# Interface changes in a minibinder against a Domibacillus Mrr domain protein

The target is the restriction endonuclease type IV Mrr domain-containing protein from Domibacillus.

Target sequence: MPISLDRLKVPDEFVLTQEEVIEAVTDYFIKHGWTVQIEAASGGHDLVADKQEWNAYIKCKGSRGKRQQEGMVYDNTQLRGNTGDQIEKLIRAQGEAENPSLFIMANPGLDRMKWVVSKLETGLDKLDIIRMWIYPDRTIKWDIPAHLLRIARKLGIEKN

Starting binder sequence: MEELLMQIESIYKEAEGIGIPNLKLRQQVAIDNMKDYGLDDLAKEFAEELKKAKTKEEKIKLAKKMIKTIKEKM

All structures and effects on binding described here are computational predictions, not measurements.

## 1. Asn33Asp

Binder Asn33, on helix 2, only grazes target Arg150 and Lys154. Carrying Asn33Asp, the binder is predicted to bind less well than the starting design, which remains the incumbent. The mutant has no reliable pose, so contacts cannot explain why an acid fares poorly beside two basic residues.

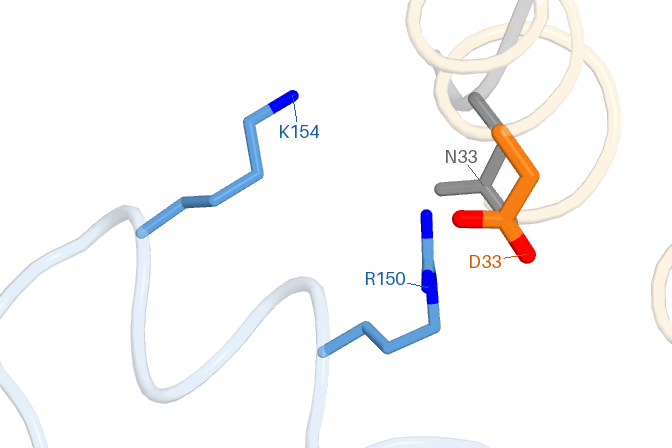
Asn33Asp near target Arg150 and Lys154, with the old side chain gray, the new one orange and target residues blue. Each close-up shows one of several predicted models, with close polar atoms joined by dashes; the text follows the consensus of the predictions, so the two can differ.

## 2. Arg26Tyr, Asp32Leu, Asn33Asp and Lys35Arg

On binder helix 2, Arg26 forms a salt bridge with target Asp128 and both packs and hydrogen-bonds with target His147. Asp32 pairs with target Lys154, Asn33 grazes target Arg150 and Lys154, and Lys35 brushes target Glu53. When the four changes are introduced, predicted binding is weakened, and the incumbent stays. The mutant cannot be placed with confidence. Removing two salt-bridging side chains may contribute, but Asn33Asp is already unfavorable alone.

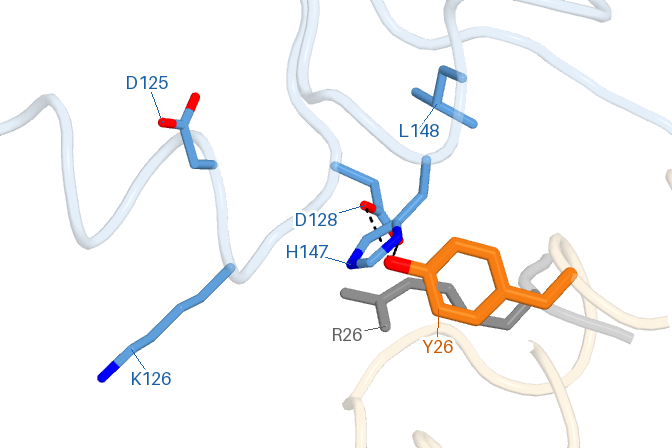
Arg26Tyr with target Asp125, Lys126, Asp128, His147 and Leu148.

## 3. Asp36Asn

Binder Asp36, on helix 2, lies against target Arg150 and forms salt bridges with it and Lys154. When Asp36Asn is introduced, the modelled complex is weaker, and the change is dropped. No dependable pose emerges. Asparagine is similar in size but neutral, which suggests that the negative charge matters here.

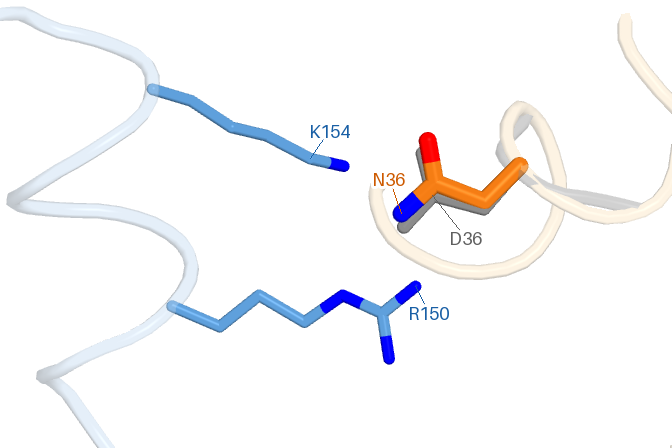
Asp36Asn laid onto the earlier design's pose, with target Arg150 and Lys154.

## 4. Asp32His

Binder Asp32 forms a salt bridge from helix 2 to target Lys154. Carrying Asp32His, the binder is improved in predicted binding and becomes the incumbent. His32 hydrogen-bonds to target Trp54 and packs against Trp54 and Ile151, so a ring with polar atoms probably suits this largely nonpolar patch better than a carboxylate. The gain comes despite lost contacts from binder Pro21, Leu25 and Arg26 to target Leu127, Phe103 and Asp128, respectively.

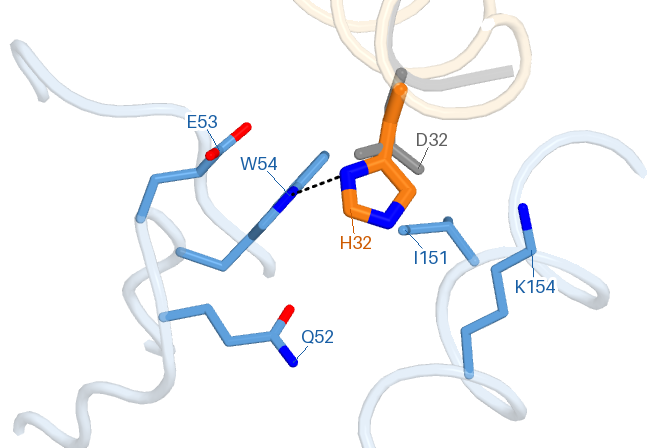
Asp32His with target Gln52, Glu53, Trp54, Ile151 and Lys154.

## 5. Glu16Lys, Asn22Gln, Lys35Arg and Ala47Lys

Binder Glu16 on helix 1 and Ala47 on helix 3 make no persistent target contact. On helix 2, Asn22 skims target Gln94, Phe103 and Asp128, while Lys35 now pairs with target Glu53. When these changes are introduced into the incumbent, predicted binding is greatly improved, and all four are carried forward.

Gln22 hydrogen-bonds to target Gln94 and rests against Leu127 and Asp128. Arg35 and Lys47 both form salt bridges with target Glu53, while Lys16 has no lasting contact. Binder Pro21 and Val29 gain packing against target Gln94 and Trp54, respectively, and Arg26 regains its bridge to target Asp128. Glutamine's longer reach and the added positive charge near Glu53 may both help, but no single change can be credited.

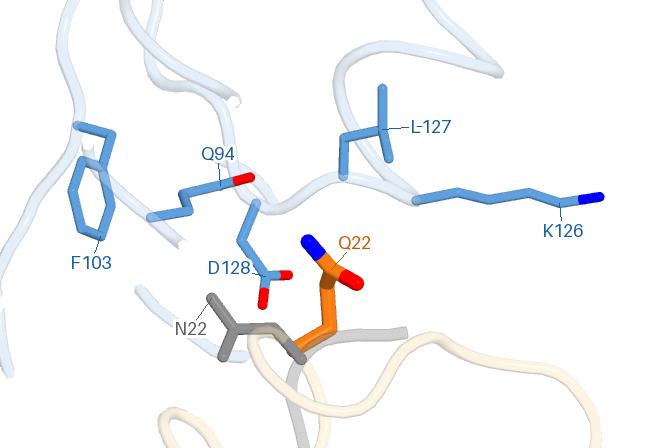
Asn22Gln with target Gln94, Phe103, Lys126, Leu127 and Asp128.

## 6. Pro21Ile

Binder Pro21, early in helix 2, sits against target Gln94. When Pro21Ile is introduced, the complex is predicted to be weaker, and proline is retained. Ile21 still touches Gln94, but neighboring Gln22 loses its hydrogen bond and packing. Proline's restricted backbone may help position this end of the helix.

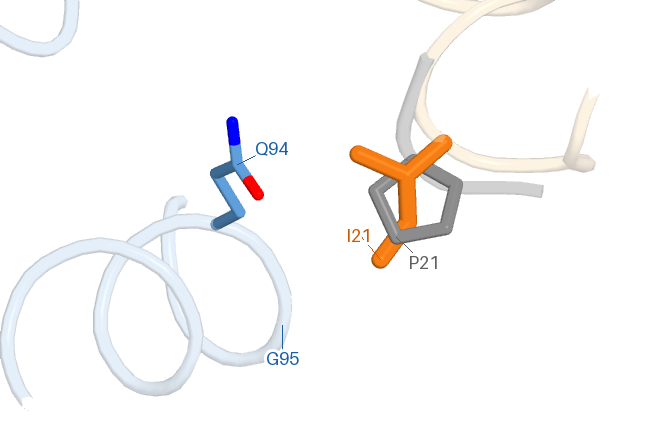
Pro21Ile with target Gln94 and Gly95.

## 7. Arg26Glu

Binder Arg26 pairs with target Asp128 and meets target His147 through packing and a hydrogen bond. Carrying Arg26Glu, the binder is impaired in computed binding, and the incumbent stands. Glu26 keeps only the His147 packing, and binder Gln22 loses its hydrogen bond to target Gln94. The charge reversal probably replaces attraction to Asp128 with repulsion.

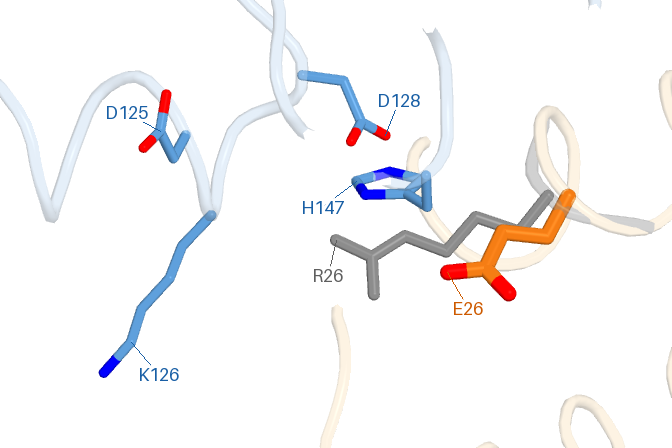
Arg26Glu with target Asp125, Lys126, Asp128 and His147.

## 8. Glu3Ala

Binder Glu3, on helix 1, makes marginal contact with target Arg150. When Glu3Ala is introduced, predicted binding is left essentially unchanged, and the change is not adopted. Ala3 has no regular partner on the target, consistent with a peripheral position.

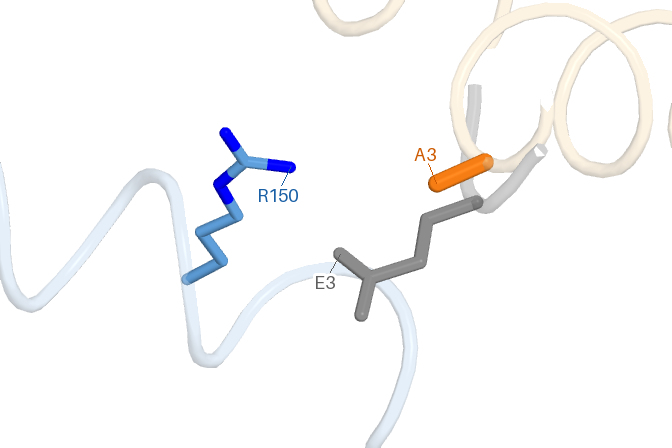
Glu3Ala with target Arg150.

## 9. Gln22Ser, Leu25Ala, Val29Trp and Asp36Trp

Along binder helix 2, Gln22 contacts target Gln94, Leu127 and Asp128, and Leu25 packs against target Trp54, Asp128 and Leu148. Val29 meets target Trp54 and Ile151, and Asp36 bridges target Arg150 and Lys154. When the four changes are introduced, the modelled complex is far weaker, and the mutant is discarded. Its placement on the target is uncertain. Lost packing at 22 and 25, crowding at 29 and lost charge at 36 are plausible causes that cannot be separated.

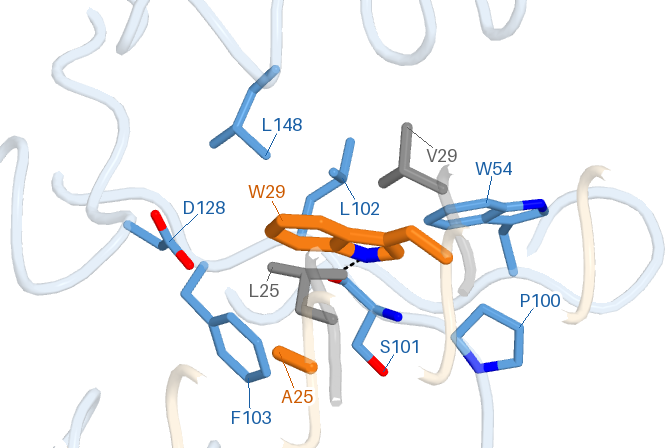
Val29Trp and Leu25Ala with target residues including Trp54, Pro100, Phe103, Asp128 and Leu148.

## 10. Asp36Glu

Binder Asp36 forms salt bridges with target Arg150 and Lys154. Carrying Asp36Glu, the binder is about level with the incumbent in predicted binding, and aspartate stays. Glu36 keeps both bridges. Together with Asp36Asn, this suggests that charge matters more than length, perhaps because the flexible target side chains can adjust.

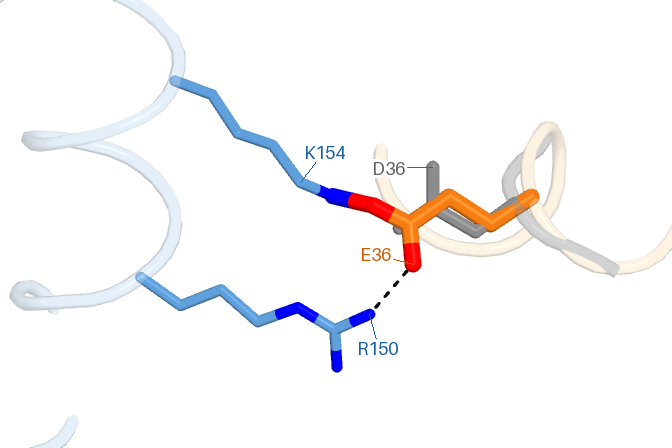
Asp36Glu with target Arg150 and Lys154.

## 11. Asn33Asp

In the incumbent, binder Asn33 hydrogen-bonds to target Lys154. When Asn33Asp is introduced, predicted binding is improved, and this mutant becomes the incumbent. Asp33 forms salt bridges with target Arg150 and Lys154, although binder Gln22 and Arg26 lose their hydrogen bonds to target Gln94 and His147. The same change is unfavorable in the starting design. The intervening changes may seat the helix so that the carboxylate can engage both basic residues.

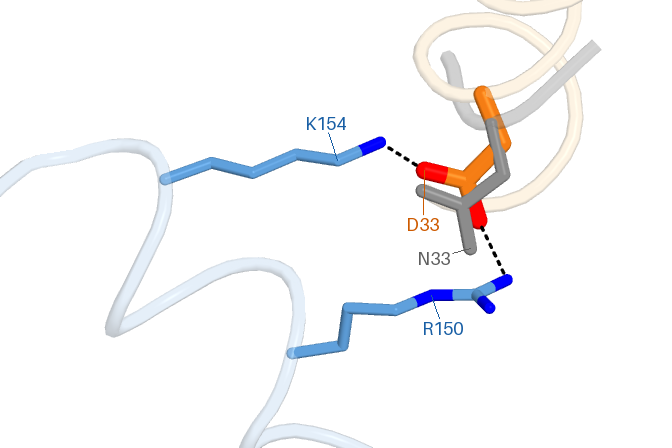
Asn33Asp with target Arg150 and Lys154.

## 12. His32Lys

Binder His32 hydrogen-bonds to target Trp54 and lies against Trp54 and Ile151. When His32Lys is introduced, the complex is expected to be much weaker, and histidine is kept. Lys32 touches both residues but lacks the hydrogen bond, and binder Arg35 loses its bridge to target Glu53. The hydrogen bonds of binder Gln22 and Arg26 return without compensating. A flexible cation near target Lys154 is probably a poor substitute for the ring.

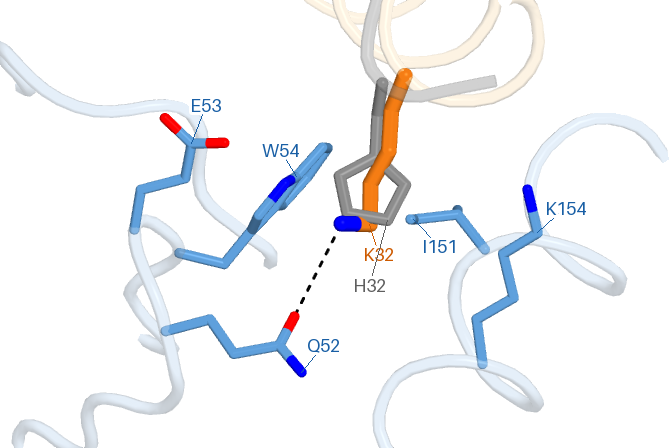
His32Lys with target Gln52, Glu53, Trp54, Ile151 and Lys154.

## 13. Val29His

Binder Val29 makes nonpolar contact with target Trp54 and Ile151. Carrying Val29His, the binder is severely impaired in predicted binding, and the incumbent remains. His29 packs against target Trp54 and Pro100 and hydrogen-bonds to the Ser101 backbone. Binder Gln22 and Lys24 also gain hydrogen bonds, but Leu25 leaves target Trp54 and Leu148, and Gln28 leaves target Pro100. The larger, polar ring appears to disrupt packing that new hydrogen bonds cannot replace.

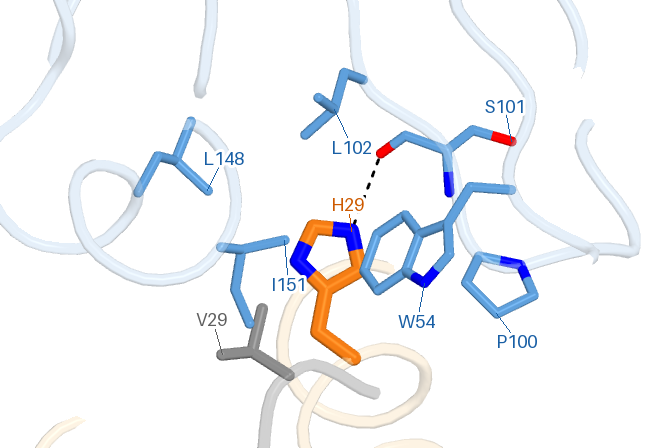
Val29His with target Trp54, Pro100, Ser101, Leu102, Leu148 and Ile151.

## 14. Val29Pro

Binder Val29 meets target Trp54 and Ile151 from within helix 2. When Val29Pro is introduced, computed binding is sharply weakened, and valine stays. Pro29 keeps both contacts, but binder Leu25 trades target Trp54 and Asp128 for Gln94 and Phe103. Binder Gln22 regains its bond to Gln94 while losing Asp128. Proline lacks the backbone amide hydrogen that a helix uses, so it may distort the binding face.

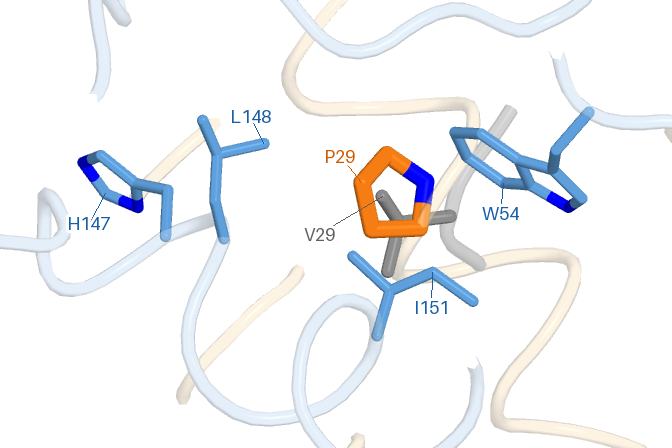
Val29Pro with target Trp54, His147, Leu148 and Ile151.

## 15. Lys24Met, Leu25Tyr, Gln28Val and Asp33Gly

On binder helix 2, Lys24 hydrogen-bonds to the backbone of target Ala97, and Leu25 contacts target Trp54, Asp128 and Leu148. Gln28 rests on target Pro100, and Asp33 bridges target Arg150 and Lys154. When the four changes are introduced, the predicted complex is far weaker, and none is kept. No trustworthy pose is available. Tyrosine may crowd its site, and glycine removes a charge and favors helices poorly, but the individual effects are unresolved.

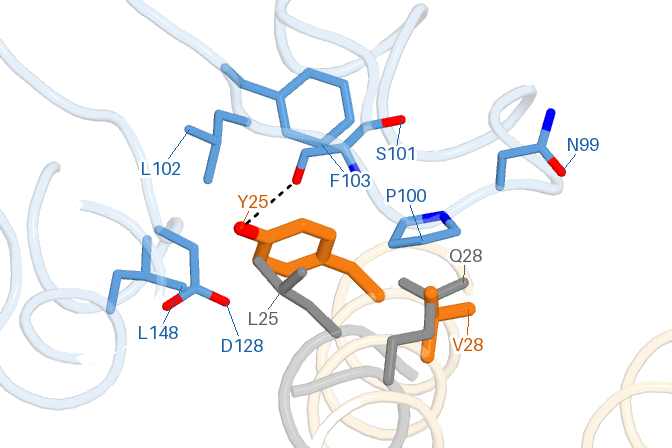
Leu25Tyr and Gln28Val with target residues including Pro100, Phe103, Asp128 and Leu148.

## 16. Lys47His

Binder Lys47, on helix 3, now only brushes target Glu53. Carrying Lys47His, the binder is essentially unchanged in predicted binding, and the incumbent is retained. His47 lies against target Pro100 instead, which suggests an exchange of minor contacts.

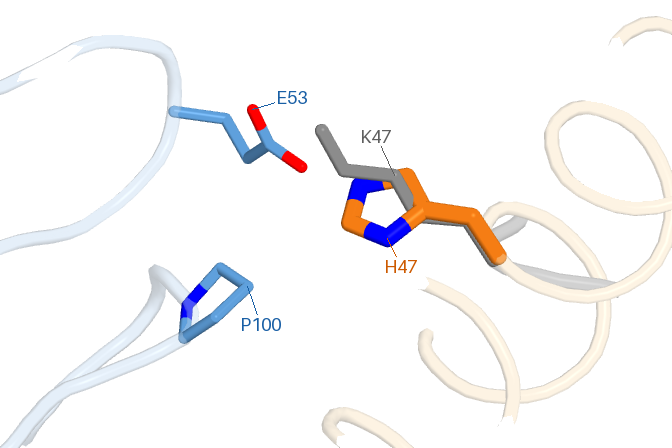
Lys47His with target Glu53 and Pro100.

## Final design and target preferences

The best design is mutant 11, which carries Glu16Lys, Asn22Gln, Asp32His, Asn33Asp, Lys35Arg and Ala47Lys. It is predicted to bind far better than the starting design, with a confidently modelled interface.

Final binder sequence: MEELLMQIESIYKEAKGIGIPQLKLRQQVAIHDMRDYGLDDLAKEFKEELKKAKTKEEKIKLAKKMIKTIKEKM

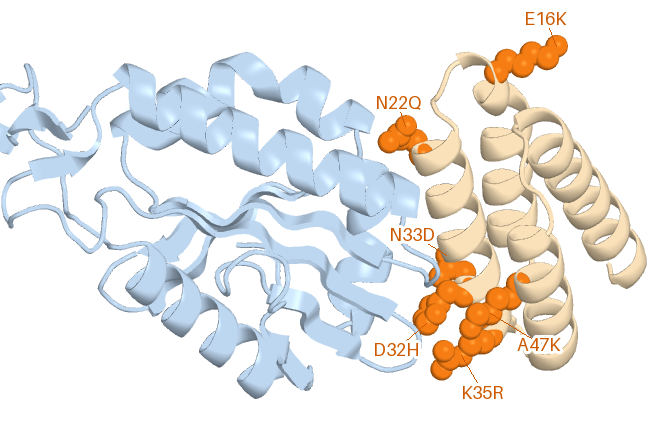
The final complex, with the target pale blue, the binder pale orange and side chains that differ from the start as orange spheres.

The predictions favor an interface carried by binder helix 2, with Leu25, Val29 and His32 covering the target patch of Trp54, Leu148 and Ile151. Position 29 does best with a compact, nonpolar side chain compatible with a helix, and position 32 with a ring that both packs and hydrogen-bonds. Leucine appears to suit position 25, although it is only varied alongside other changes.

Around this center, the predictions favor complementary charges: an acid of either length at 36 and, once the other changes are present, aspartate at 33, both facing target Arg150 and Lys154. Arginine is preferred to glutamate at 26, near target Asp128 and His147, and a basic residue at 35 pairs with target Glu53. Proline is preferred to isoleucine at 21, while binder Gln22, Lys24 and Gln28 add contacts whose separate value is untested. Positions 3 and 47 tolerate the substitutions tried.

The predictions disfavor histidine or proline at 29, lysine at 32, charge reversal at 26 and loss of the acid at 36. More broadly, they argue against gaining outlying hydrogen bonds at the expense of the contacts around target Trp54.